Client: What surface does this antibody Fv cover?

Consultant: A helix and the neighbouring strands and loops of its target, a transcription regulator AsnC/Lrp ligand binding domain-containing protein. All structures and binding effects here are computed predictions, not laboratory measurements.

Client: The target is: MAVSAYVLIRVEADKTKSAFEGLTKLKEVKSAHTVTGPFDIILLVEGKNLHELGEVILSKIRGTEGVSRTMTCVTVEKG

The starting binder is: VH: QVQLVQSGAEVKKPGASVKVSCKASGYDFILLFIHWVRQAPGQGLEWMGYIFASNGLIKYNEKFRGKATMTSDTSASTAYMELSSLRSDDTAVYYCARDNGESYGLLYWGQGTTVTVSS VL: DIVMTQSPSTLSASVGDRVTITCKASQDVRTDLAWYQQKPGKAPKLLISDDNRLQSGVPSRFSGSGSGTEFTLTISSLQPDDFATYFCQQVRSSPWTFGQGTKLEIK

Predicted complex (target, then binder):
């Protein structure tokens, strides 16, 4: 059963385009948007379980050139 | 609890090299990013770079590229920084530090390793 | 490289005083700024991240404010434990440079 999260990305100065291109190459990234506000990019990511999401996918995101900070919001059902 | 324990003080002659270790212990389940920061005697802090200890991905401050070489050994939970071609102005305390993954700062710090370069 | 300039370099104050330390960035760093306290012979301690986010266990008399190129660290009522050196650090653009430090001394 797949799990998903929104990952909020801050990029280094002048690195938004390169970070976006690198992030969209990750197969776990289902959508990506550049945004205004305190973050620069919002990702929707999907993994097969919480372990893969936290340990593997977020490490790939954090390791992408130009990514300086991440904030992960795991999705929950509408309550 | 998370701890970063560094190797002991080193005294070296100019031209030598030194390898400082930083062993992480305690709980770390998401990201392991080890930064290196130096502080010359009586001076401020200089960011040298980081390594993703789990996968070895590295970012250098270009000022230290070629001077510093960062590596890690995942099986020992240890990050390393080697300083080459030491000069007297490399005399400093060298800290390892870990960010908290989701904030913009270095939350966990090693105790520091004093490297003294003298002839 | 983004140069971070702190003022003053040294500040003398008494217990109970309100103290303000300023950090100026050579380029816009938005809110990507951290503040550290360092006591002699010890590693720095993170006080504030994201310009104004107080770290767990840090007394509420510490606060941060600012954005862009000018930031302040304020201690509202100085305590004996607060005499130390303070550093800002920008984390907007690599290399993630520190300010030169402000030594807070007892008057």

Consultant: Numbering is sequential along each chain. Binder residues carry HC or LC for heavy or light chain; unprefixed residues are the target's. Each trial is compared with the baseline, the best design so far.

Client: HC Tyr104 touches Arg10 and Arg69, while LC Arg92 hydrogen-bonds to the Val11 and Ala13 backbone. Is the variant with HC Y104N and LC R92Y predicted to be the better binder?

Consultant: No, predicted comparable, so neither is kept. The pose shifts, HC Asn104 only grazes Arg69, and LC Tyr92 bonds to Val11, Ala13 and Ser68. Gains may offset losses.

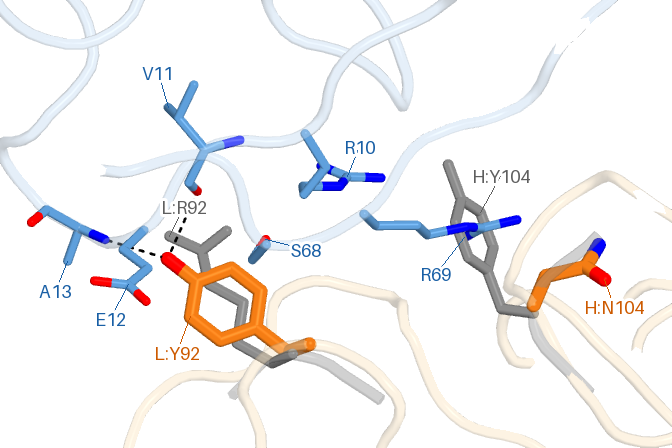
LC R92Y and HC Y104N near Val11, Ala13 and Arg69, with old side chains gray, new ones orange and target residues blue. These views use one predicted model apiece and draw its polar contacts as dashes; the text goes by what most predictions agree on, which may be fewer bonds.

Client: LC Arg30 pairs with Asp40 but sits near positive Arg10. Would LC R30E make the binder better?

Consultant: Probably not; predicted binding looks unchanged, and the baseline stays. The glutamate pairs with Arg10 instead, apparently trading one salt bridge for another.

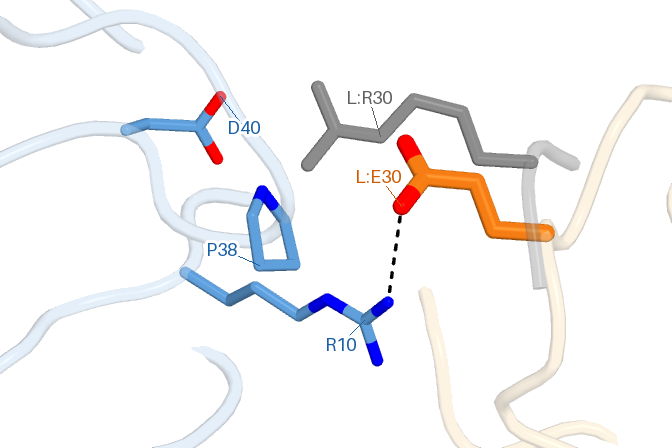
LC R30E beside Arg10 and Asp40.

Client: HC Phe29 grazes Glu55, HC Phe33 rests on Arg62, and LC Arg92 holds Val11 and Ala13. How does combining HC F29D, HC F33T and LC R92W fare?

Consultant: It fares worse in the prediction and is dropped. No reliable pose emerges. Losing the ring against Arg62 could matter, but no single substitution can be blamed.

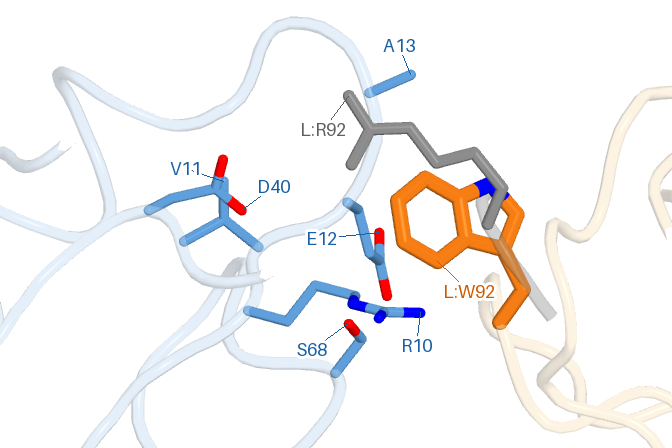
LC R92W near Val11, Glu12 and Ala13.

Client: HC Asp99 forms a salt bridge with Arg62. Is binding lost with HC D99Y?

Consultant: Yes, predicted binding declines, so aspartate stays. The binder cannot be placed with confidence; presumably a bulky, neutral ring cannot replace the arginine's charge partner.

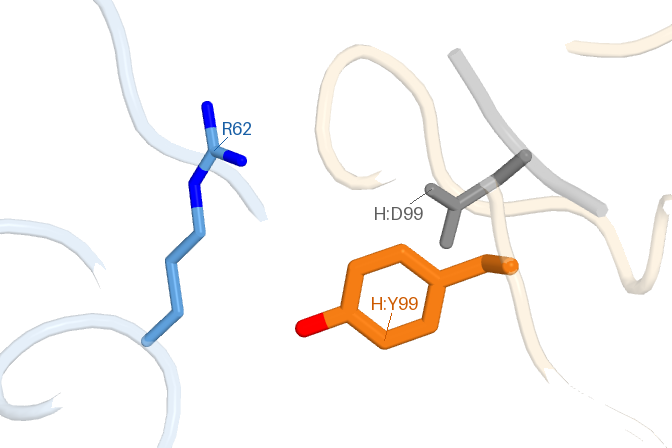
HC D99Y beside Arg62.

Client: LC Asp32 makes a salt bridge with Arg10. How's binding affected by LC D32Y?

Consultant: Negatively, by prediction, and the baseline stands. The pose is uncertain, so lost charge and added bulk are both possible causes.

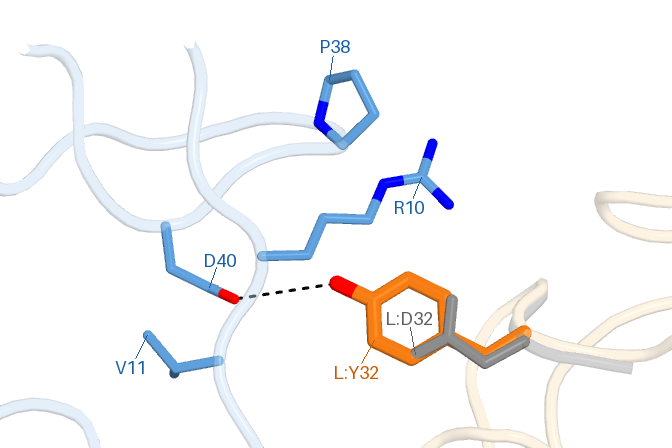
LC D32Y near Arg10, Pro38 and Asp40.

Client: LC Ser93 just brushes Ala13. With LC S93N, is binding tightened or loosened?

Consultant: Tightened, by the look of the model, so it joins the baseline. The longer amide side chain hydrogen-bonds to the Ala13 backbone, probably securing that loop. LC Asp32 also gains a salt bridge with Arg69.

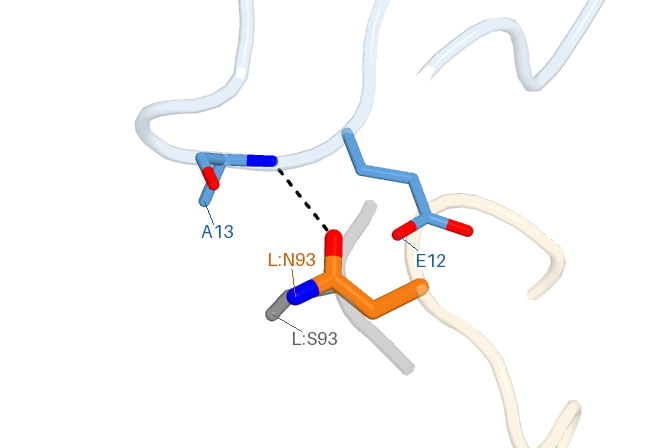
LC S93N beside Glu12 and Ala13.

Client: HC Ile30 and LC Trp96 have no lasting target contacts. Is the variant with HC I30R and LC W96Y predicted to be better?

Consultant: No, predicted comparable, and the pair is set aside. HC Arg30 pairs with Glu55 and LC Tyr96 bonds to Glu12, while LC Asp32 loses Arg69. Extra contacts evidently need not add up to a gain.

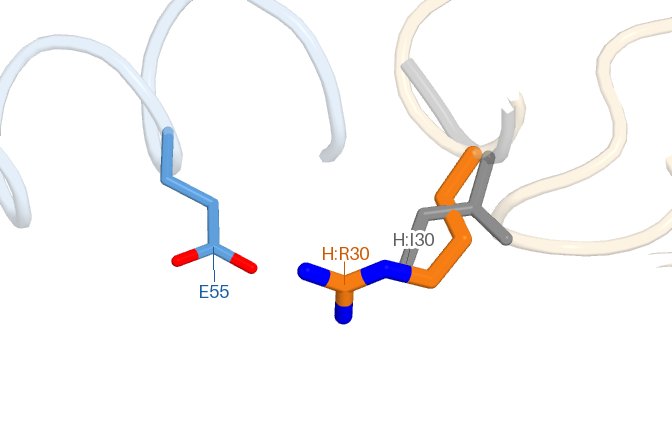
HC I30R beside Glu55.

Client: HC Ser54 skims Glu55 and Ser59. Would HC S54Y make the binder better?

Consultant: Probably, yes; the prediction improves, and it is kept. The ring lies against Val56, plausibly covering helix surface that serine cannot reach. Elsewhere, HC Glu102 gains a salt bridge with Arg69 and a backbone hydrogen bond with Thr70.

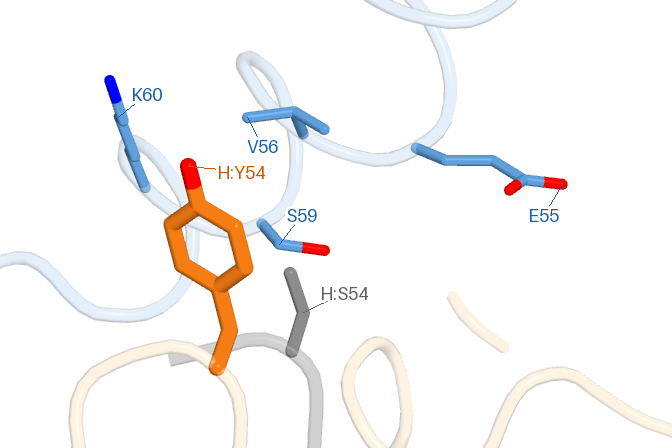
HC S54Y near Glu55, Val56 and Ser59.

Client: HC Tyr104 now bonds to the Arg62 backbone and leans on Ser68. How does HC Y104E fare against the baseline?

Consultant: It fares far worse in the model and is discarded. The glutamate pairs with Arg10, but the pose shifts and HC Glu102 loses its bonds to Arg69 and Thr70. The new attraction may pull the loop out of place.

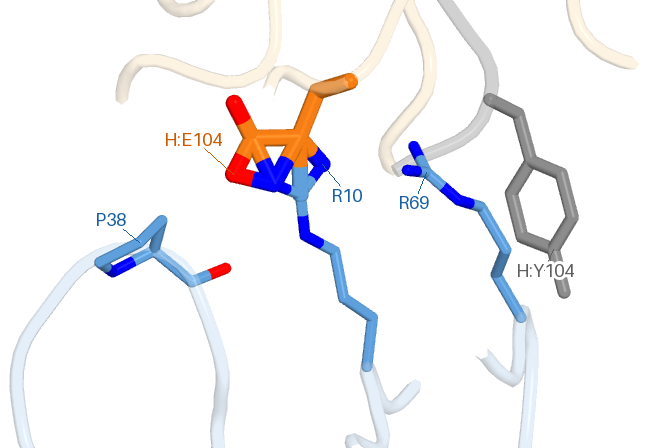
HC Y104E near Arg10, Pro38 and Arg69.

Client: HC Tyr54 touches Val56, HC Tyr104 meets Arg62 and Ser68, and LC Arg92 rests on Ala13. Is binding lost with HC Y54D, HC Y104H and LC R92A?

Consultant: No, a gain is predicted, and all three enter the baseline. HC His104 still meets Ser68, HC Asp54 has no stable partner, and LC Ala92 only brushes Glu12 and Ser68. These contacts don't explain the gain.

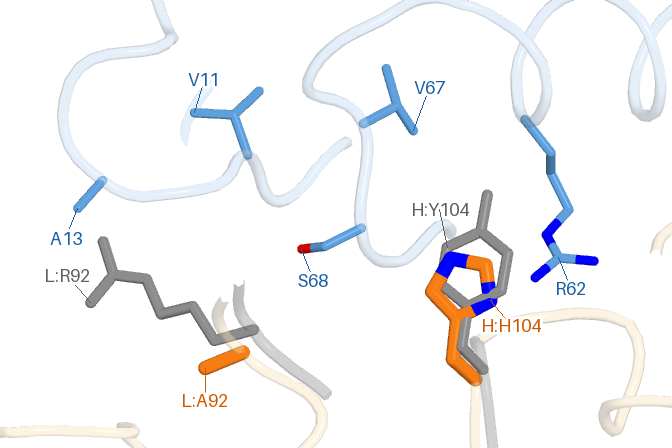
HC Y104H and LC R92A near Ala13, Arg62 and Ser68.

Client: HC Leu57 covers Gly63, HC Glu102 pairs backbones with Thr70, and LC Asp50 forms a salt bridge with Arg69. How's binding affected by HC L57D, HC E102A and LC D50A?

Consultant: Very negatively, the prediction says, so none is kept. There is no dependable pose. Putting charge against Gly63 or removing a partner of Arg69 might hurt, but the effects cannot be separated.

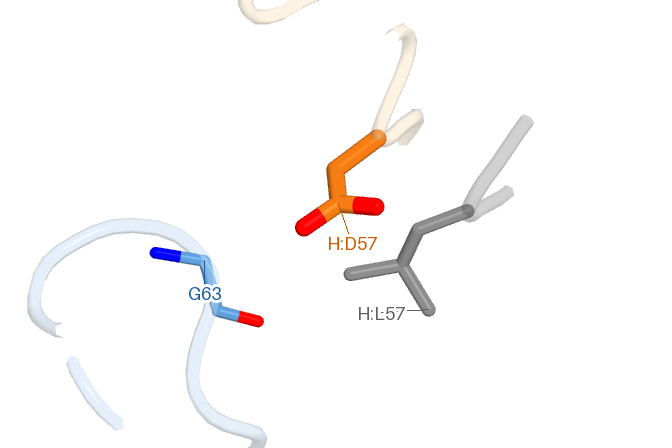
HC L57D beside Gly63.

Client: LC Trp96 now grazes Glu12. With LC W96Y alone, is binding tightened or loosened?

Consultant: Tightened, as modelled, and it carries forward. Tyrosine hydrogen-bonds to Glu12, its hydroxyl likely suiting the carboxylate. The earlier tie may reflect the accompanying HC I30R or the different baseline.

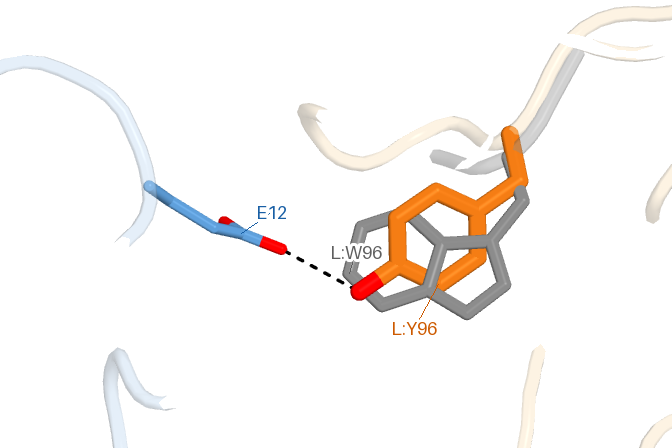
LC W96Y beside Glu12.

Client: HC Leu32 scarcely reaches Arg62, and HC Asp54 lacks a partner. Is the variant with HC L32Y and HC D54Y predicted to be the better binder?

Consultant: Yes, predicted far better, and both are kept. HC Tyr32 settles on Leu58, and HC Tyr54 on Ser59 and Lys60. Broad rings seem to suit this helix, though the credit belongs to the pair.

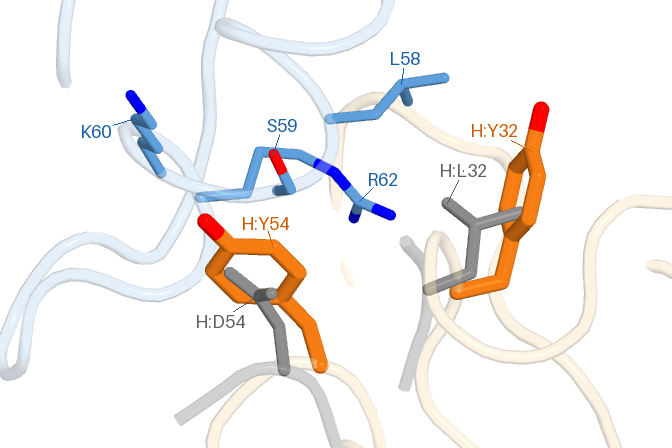
HC D54Y and HC L32Y near Leu58, Ser59 and Lys60.

Client: HC Tyr32 covers Leu58, and HC Ser103 touches Arg69. Would HC Y32L with HC S103E make the binder better?

Consultant: Probably not; predicted binding looks far worse, so the baseline holds. HC Leu32 makes no lasting contact, and HC Glu103 lies against Arg69 without forming a salt bridge. Uncovering Leu58 is a plausible cost, but the glutamate may contribute.

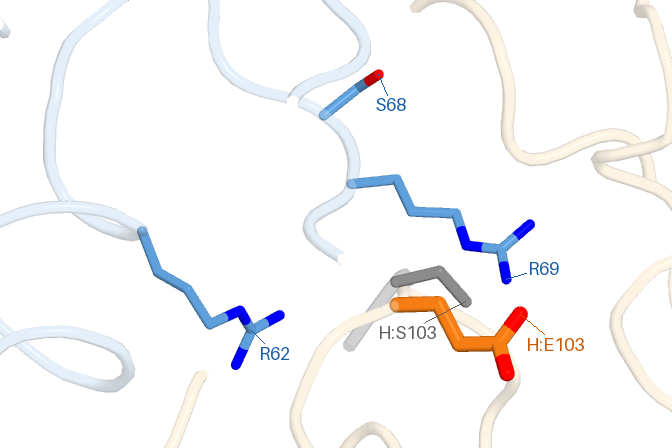
HC S103E near Arg62, Ser68 and Arg69.

Client: HC Asp28 sits near the similarly charged Glu55, and LC Asp32 pairs with Arg10 and Arg69. How does HC D28T with LC D32S fare?

Consultant: About equally, by prediction, so neither is adopted. HC Thr28 has no regular partner, and LC Ser32 hydrogen-bonds to Arg10. Relieved repulsion may balance the lost salt bridges, or a small polar residue may suffice where tyrosine does not.

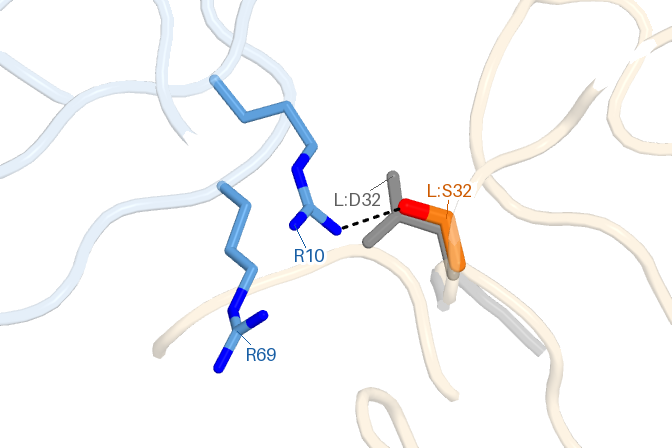
LC D32S beside Arg10 and Arg69.

Client: Which design ranks highest overall?

Consultant: The one carrying HC L32Y, HC S54Y, HC Y104H, LC R92A, LC S93N and LC W96Y, predicted to bind far better than the start, with a confidently modelled interface.

Its sequence is: VH: QVQLVQSGAEVKKPGASVKVSCKASGYDFILYFIHWVRQAPGQGLEWMGYIFAYNGLIKYNEKFRGKATMTSDTSASTAYMELSSLRSDDTAVYYCARDNGESHGLLYWGQGTTVTVSS VL: DIVMTQSPSTLSASVGDRVTITCKASQDVRTDLAWYQQKPGKAPKLLISDDNRLQSGVPSRFSGSGSGTEFTLTISSLQPDDFATYFCQQVANSPYTFGQGTKLEIK

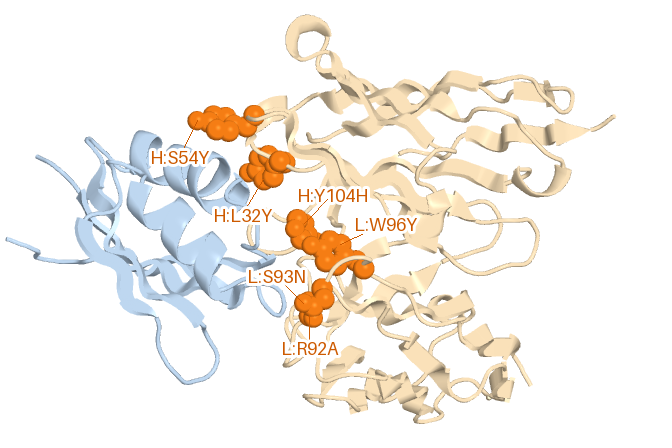
The whole final complex, with the target pale blue, the binder pale orange and side chains that differ from the start as orange spheres.

Client: What does this target want from a binder?

Consultant: The predictions favor aromatic rings along the helix: HC Tyr32 on Leu58, HC Phe33 on Arg62, and HC Phe52 and HC Tyr54 around Ser59. They favor acids facing the arginines, with HC Asp99 at Arg62, LC Asp50 at Arg69 and LC Asp32 at Arg10, where serine may also serve. The Glu12 and Ala13 loop suits hydrogen-bond donors, namely LC Tyr96 and LC Asn93.

They argue against tyrosine in place of HC Asp99 or LC Asp32, and against glutamate at HC position 104, where a new salt bridge comes with a shifted pose and lost contacts elsewhere.